# Refining a nanobody against Imm1

The target is the immunity protein Imm1 from Actinokineospora alba, possibly just one domain of it. The binding site spans several strands and the loops beside them, mixing hydrophobic and aromatic side chains with many acidic ones.

Target sequence: MHVLTTTAPFGATLRTTDGGGVASELVVGIHDNRGALYYSDDTGSWYTHGPTPDDHGPVYAEVDFPDHSEIPAADIRAALTEYVHKQARPIGVTWKQDPFAG

Starting nanobody (VHH, 121 residues): QVQLQESGGGLVQAGGSLRLSCAASGTVRILSVRGWYRQAPGKEREFVAAIEGSIATNYADSVKGRFTISRDNAKNTVYLQMNSLKPEDTAVYYCAVDRFRSSRGYEPEYWGQGTQVTVSS

Predicted starting complex, target first:
Amino acid sequence: MHVLTTTAPFGATLRTTDGGGVASELVVGIHDNRGALYYSDDTGSWYTHGPTPDDHGPVYAEVDFPDHSEIPAADIRAALTEYVHKQARPIGVTWKQDPFAG
Amino acid sequence: QVQLQESGGGLVQAGGSLRLSCAASGTVRILSVRGWYRQAPGKEREFVAAIEGSIATNYADSVKGRFTISRDNAKNTVYLQMNSLKPEDTAVYYCAVDRFRSSRGYEPEYWGQGTQVTVSS
């Protein structure tokens, strides 16, 4: 797999399915050494919560994320591997629950 | 630049059903919130339903259990299935897309032209 470095923003959506429907959704954005994640299932939705409180709502390609959602790209890559393997919300990153889903 | 086109409105008897569609032209981001609002004569436009991503939904209390919002990413289209319609549901229905996902929640930026729904008693 050619995953070395990219100079362009990257965005993707991964999903799991059950019984003919979407069971969970992971939306990812990465640029350089930073990125963000959105996760949703039938129990709620979450964004990653980054270590710096003053980042600006990051945008990667066509994917917008809330303020303070940016984390290191290495953590994004590890979380993607975890999601593919476990088909559940990754636990190796810090999450903040999305207030939209109410 | 996003343009929205509603369809599926019309006249229906109370207790009936309608399905509204909102096709978007242009790029709509996956995390942009897409929604439906309605406005009855002499009333303010009110929130009906919204969807973020493919799963997360929110509904006005007056429509919970009767209306269902869904989306088809391949067609860039959002649907509003309206069941058990009441005369109080009579309104012009507008679809909308938010400006961006923010901590302030859903804030519509792009609007369709609207489609009339009339529910007779």

The structures here are models, so every effect on binding is a prediction, not a measurement. Numbering runs sequentially along each chain, without an antibody scheme, and both chains have an F100. Each round makes replacements in the parent sequence, the best nanobody up to that point.

## Round 1: E52Y

With E52Y in CDR2, predicted affinity decreases sharply. The original glutamate lies against target Y38 and F100 and hydrogen bonds to target Y47, though it sits near the like-charged target D98. Tyrosine removes that repulsion, yet the variant has no reliable modeled pose. A rigid ring may not fit among these aromatics. The parent sequence stays.

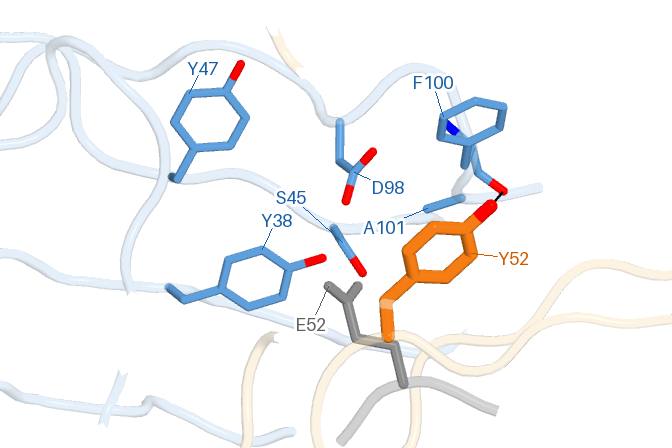
E52Y beside target Y38, Y47, D98 and F100, with the old side chain in gray, the new one in orange and target residues in blue. The close-ups each come from a single predicted structure, whose polar contacts are dashed; some don't hold up in repeat predictions, and the text doesn't count them.

## Round 2: L31A+I55Q

L31A+I55Q is predicted to bind far more weakly. In the parent sequence, L31 in CDR1 nestles against target V27, Y38, V63 and F65, while I55 in CDR2 rests on target V22, S24, E25 and D41. The variant cannot be placed with confidence and is discarded. Both replacements give up hydrophobic surface, so either could be responsible.

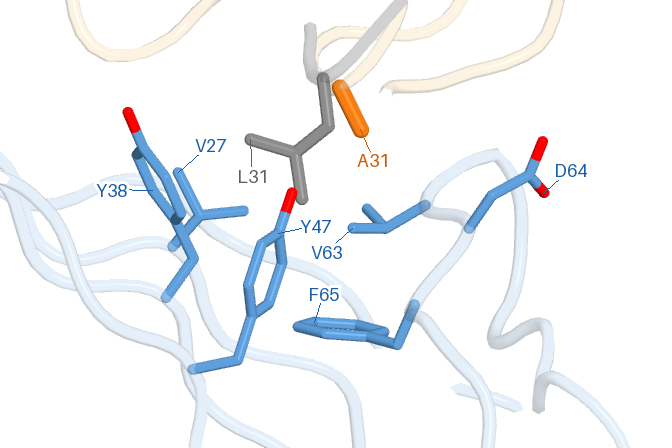
L31A, overlaid on the earlier design's pose, near target V27, Y38, V63 and F65.

## Round 3: E52K

The predicted effect of E52K is positive. Lysine keeps the glutamate's contacts with target Y38, F100 and Y47, and it forms a salt bridge with target D98. Turning repulsion into attraction while keeping a slender, flexible side chain probably explains the gain, which comes even though nanobody R101 loses hold of target Y47. E52K enters the parent sequence.

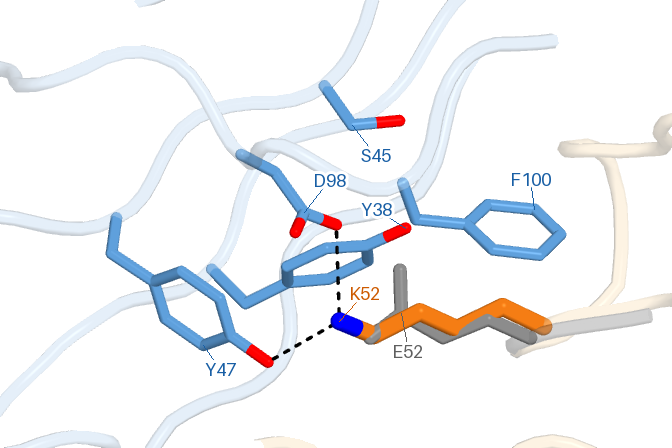
E52K among target Y38, Y47, D98 and F100.

## Round 4: A56G

A56G is expected to be a weaker binder. The alanine's methyl group in CDR2 sits against target F100, whereas glycine only grazes that ring and target S40. Lost packing and a looser backbone are plausible costs, and a new contact between nanobody Y106 and target D98 does not make up for them. Alanine is retained.

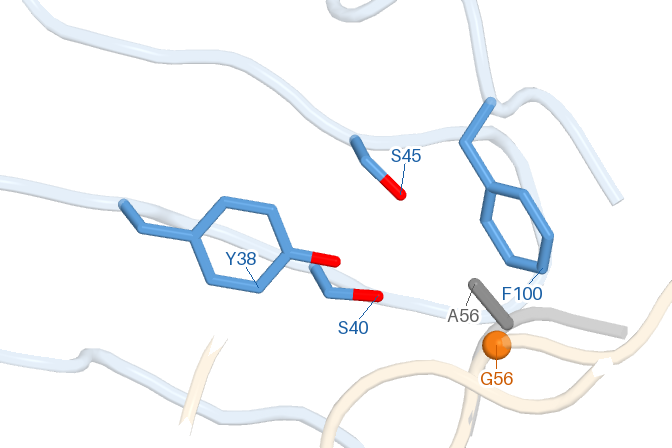
A56G near target S40 and F100.

## Round 5: L31F

Predicted affinity decreases steeply with L31F. In the current parent sequence, the leucine fits against target V27, Y38 and Y47. Phenylalanine is also hydrophobic, but it yields no dependable pose, suggesting that this patch is selective about size and shape. Leucine stays.

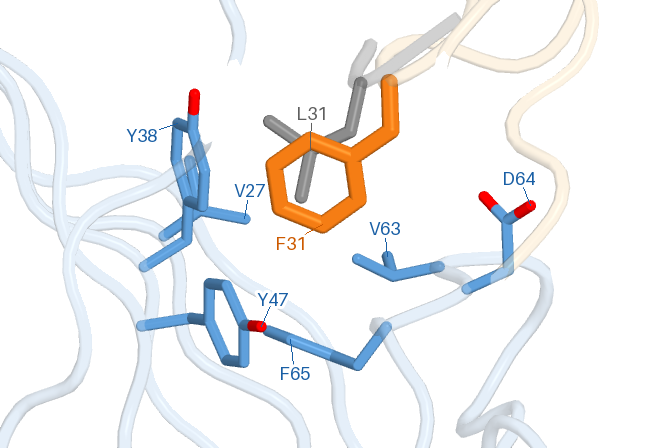
L31F with target V27, Y38, Y47 and V63.

## Round 6: I55L

The I55L variant is predicted to bind much more weakly. Isoleucine contacts target V22, S24 and D41, and its isomer leaves the complex without a convincing arrangement. Branching next to the backbone may matter for the fit or the shape of CDR2, though the contacts cannot explain so large a drop. The replacement is rejected.

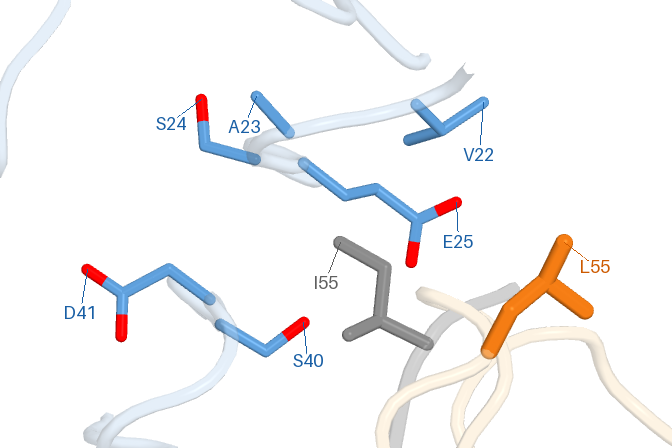
I55L beside target V22, S24 and D41.

## Round 7: G53R

G53R has a strongly negative predicted effect. This CDR2 glycine only brushes target E25. Arginine could in principle pair with that carboxylate, but no trustworthy pose emerges. There may be too little room, the loop may need glycine's backbone freedom, or nearby target R15 may repel the charge. Glycine remains.

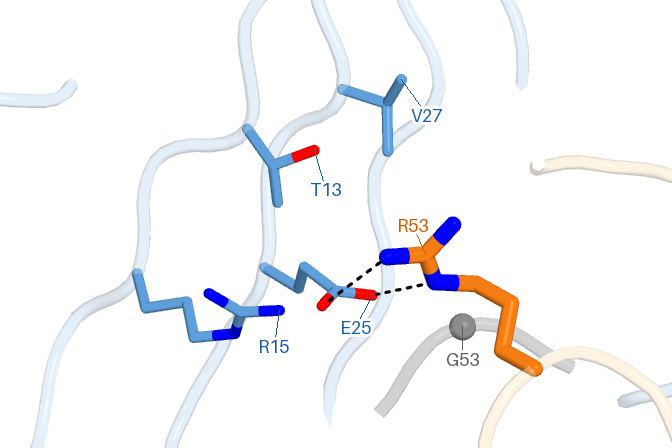
G53R near target R15, E25 and V27.

## Round 8: K52H

K52H is expected to be a much weaker binder. Lysine lies along target Y38 and F100 while reaching target Y47 and D98, and with histidine the modeled binding mode becomes uncertain. Shorter, stiffer and mostly neutral, histidine probably cannot do the same job. The parent sequence keeps its lysine.

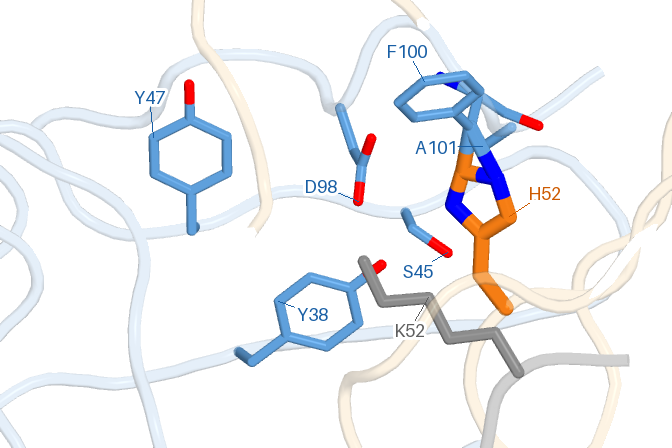
K52H surrounded by target Y38, Y47, D98 and F100.

## Round 9: R99V+F100Y

R99V+F100Y, both in CDR3, leaves predicted affinity about the same. Neither arginine nor valine at position 99 makes a lasting target contact. At nanobody position 100, phenylalanine touches target Y47 and P66, while tyrosine touches P66 and P99. This looks like an even trade of ring contacts, and the pair is not adopted.

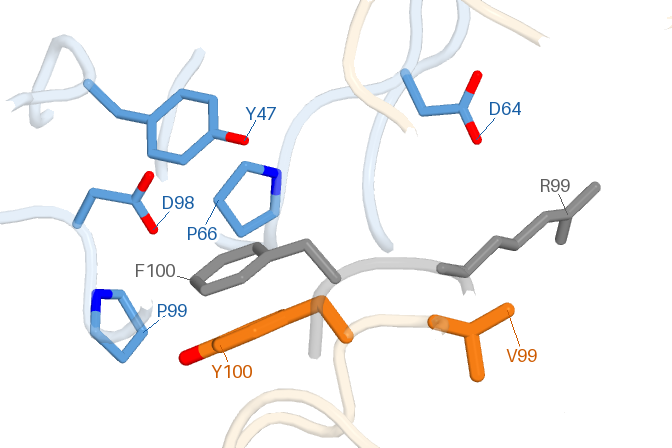
Nanobody R99V+F100Y with target Y47, P66 and P99.

## Round 10: A56D+F100V

The predicted effect of A56D+F100V is roughly neutral. Aspartate keeps the contact with target F100 and hydrogen bonds to target S45, but brings negative charge close to target D98. The CDR3 valine meets target F65 and P66 in place of Y47 and P66. Elsewhere, nanobody Y106 picks up target Y47 and P99, and nanobody I55 loses target S24. Gains and losses may cancel; the parent sequence is unchanged.

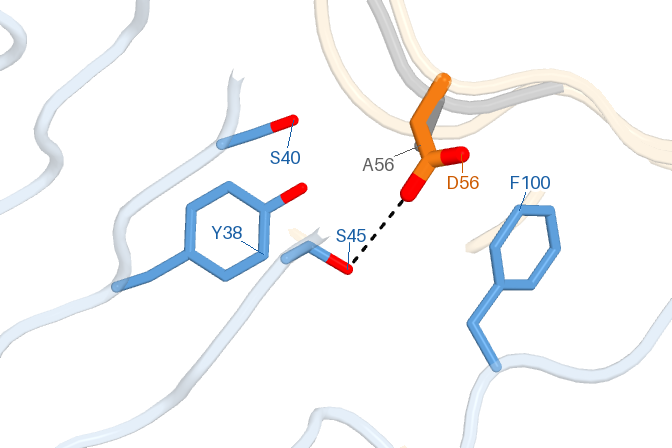
A56D near target S40, S45 and F100.

## Round 11: I30P+N58K

Predicted affinity increases with I30P+N58K. In CDR1, isoleucine only skims target T13, R15, E25 and V27, while proline settles against target V63 and may stiffen the loop. In CDR2, lysine keeps the asparagine's packing against target F100 and adds a hydrogen bond to its backbone. Nanobody R29 loses its packing against target E62. Either replacement could account for the gain, and both are carried forward.

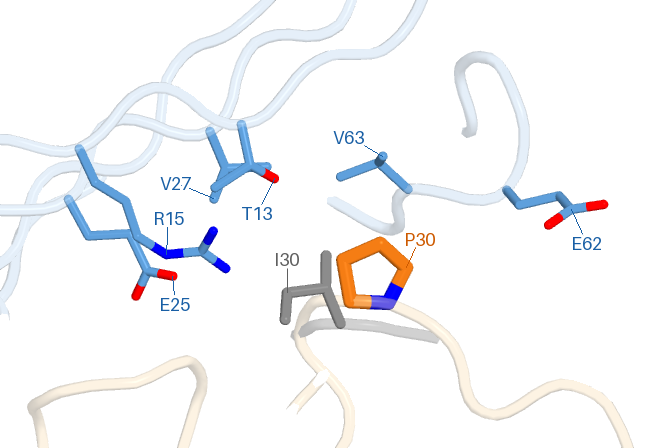
I30P with target T13, R15, E25, V27 and V63.

## Round 12: L31M+K52Y

L31M+K52Y is predicted to bind far more weakly. The pair disturbs both the leucine's fit against target V27, Y38 and V63 and the lysine's bonds to target Y47 and D98. No credible pose results, and the variant is dropped. Tyrosine at 52 already fared badly in round 1, so this says little about methionine alone.

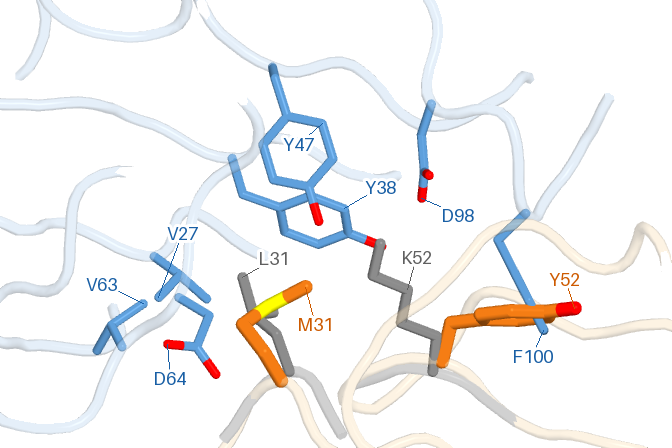
L31M+K52Y, overlaid on the earlier design's pose, with target V27, Y38, Y47 and D98.

## Round 13: R29S

R29S makes little difference to predicted affinity. The CDR1 arginine forms a salt bridge with target D64, whereas serine only lightly touches target E62, V63 and D64. Nanobody L31 gains a contact with target F65. The salt bridge appears dispensable, perhaps because water competes for those charges. With no clear gain, arginine stays.

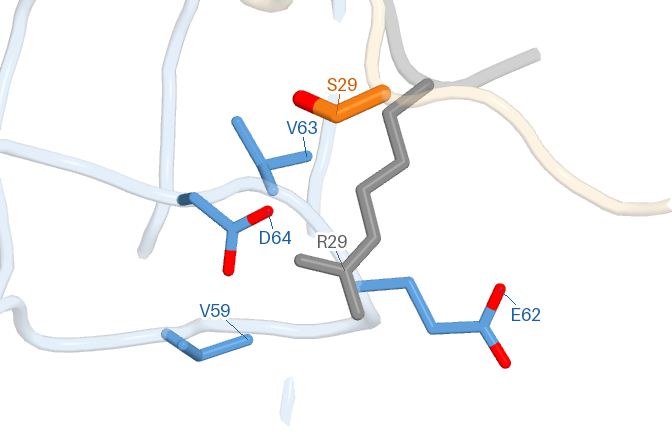
R29S near target E62, V63 and D64.

## Round 14: I55Y

I55Y causes a large decrease in predicted affinity. Tyrosine keeps the isoleucine's contacts with target V22, S24 and D41, extends to A23, S40 and D42, and hydrogen bonds to the backbone of V22, A23 and S24. Nanobody L31 also gains target Y47. However, nanobody S54 loses its hydrogen bond to target R15, hinting that the ring unsettles CDR2. More contact need not mean a better fit, and isoleucine is kept.

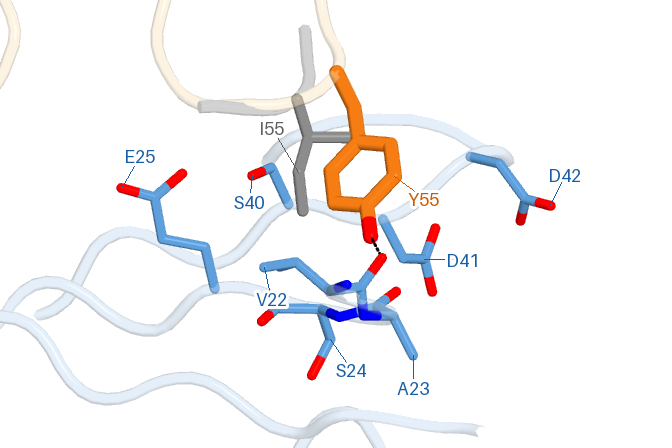
I55Y along target V22, A23, S24, D41 and D42.

## Round 15: V33P

V33P is expected to be a stronger binder. Valine and proline at this CDR1 position both lie against target F100, so the contacts do not explain the improvement. Proline may hold the backbone in a shape suited to binding, or meet the aromatic ring more snugly. V33P joins the parent sequence.

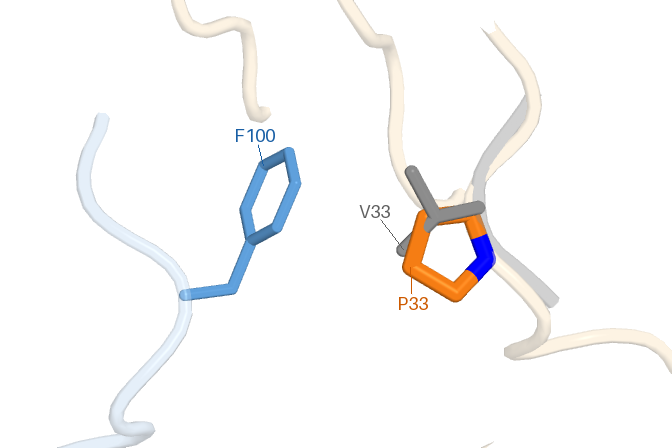
V33P next to target F100.

## Round 16: K52Y

On its own, K52Y has a strongly negative predicted effect. Tyrosine touches target F100 and hydrogen bonds to its backbone, but gives up the lysine's interactions with target Y38, Y47 and D98. The nanobody shifts, so that its R29 loses a salt bridge to target E62 and its A56 leaves target F100. The ring apparently cannot be accommodated in the original pose, and lysine is retained.

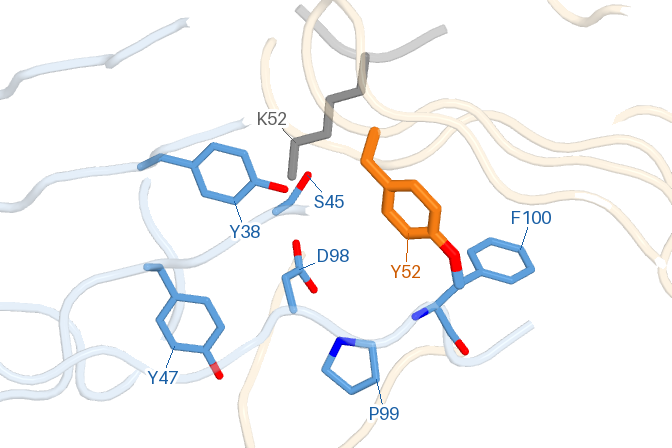
K52Y with target Y38, Y47, D98 and F100.

## Round 17: F100Y+S102A

Predicted affinity is essentially unchanged by F100Y+S102A in CDR3. Tyrosine preserves the phenylalanine's contact with target P66 and adds P99, while serine and alanine alike only graze target D67. Nanobody S54 gains a contact with target V22. These CDR3 positions seem tolerant, and the parent sequence stands.

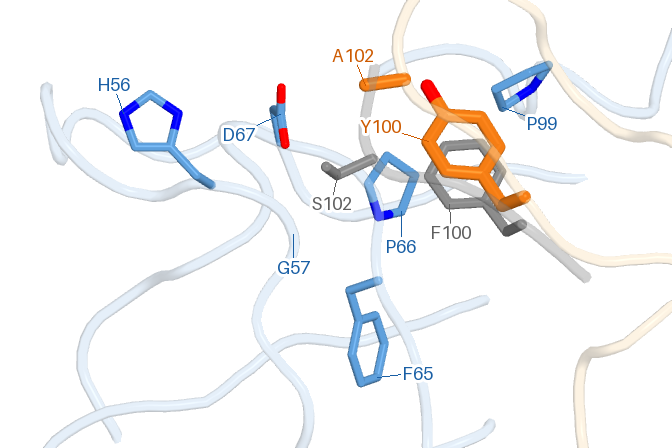
Nanobody F100Y+S102A near target P66, D67 and P99.

## The resulting design

The best design overall is I30P+V33P+E52K+N58K. It is predicted to bind far more tightly than the starting nanobody, and its interface is modeled with confidence.

Final sequence: QVQLQESGGGLVQAGGSLRLSCAASGTVRPLSPRGWYRQAPGKEREFVAAIKGSIATKYADSVKGRFTISRDNAKNTVYLQMNSLKPEDTAVYYCAVDRFRSSRGYEPEYWGQGTQVTVSS

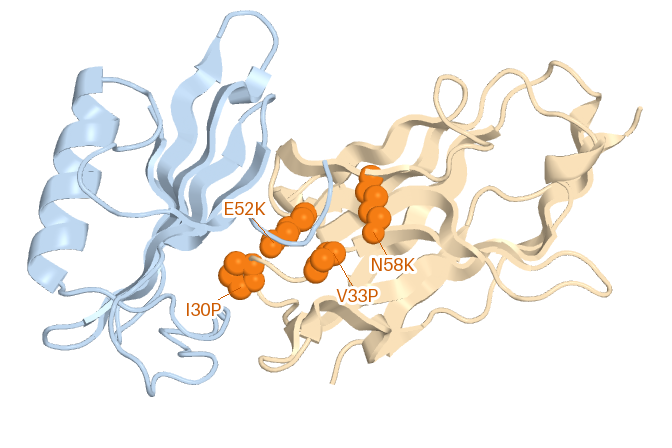
The final complex, with the target in pale blue, the nanobody in pale orange and the side chains that differ from the start as orange spheres.

## What this target wants from a binder

The predictions favor an interface carried by CDR1 and CDR2. Nanobody position 52 does best with lysine, long and flexible enough to lie against target Y38 and F100, hydrogen bond to Y47 and pair with D98. Glutamate is less favorable there, and tyrosine and histidine are far worse.

Shape seems to matter as much as hydrophobicity. The models favor leucine at nanobody position 31, against target V27, Y38, Y47 and V63, and isoleucine at 55, against target V22, S24 and D41. Between K52 and I55, glycine at 53 is preferred to arginine, and S54 supplies hydrogen bonds to target R15 and E25.

Target F100 is best kept enclosed, here by nanobody P33, A50, K52, A56, K58 and Y106. Proline is favored at 33, while P30 and K58 are supported only as a pair. Nanobody positions 29, 99, 100 and 102 look more forgiving, although the CDR3 ones were only changed in combinations.

The predictions argue against aromatic rings at nanobody positions 31, 52 and 55, against glycine at 56, and against assuming that even an isoleucine-to-leucine replacement is harmless.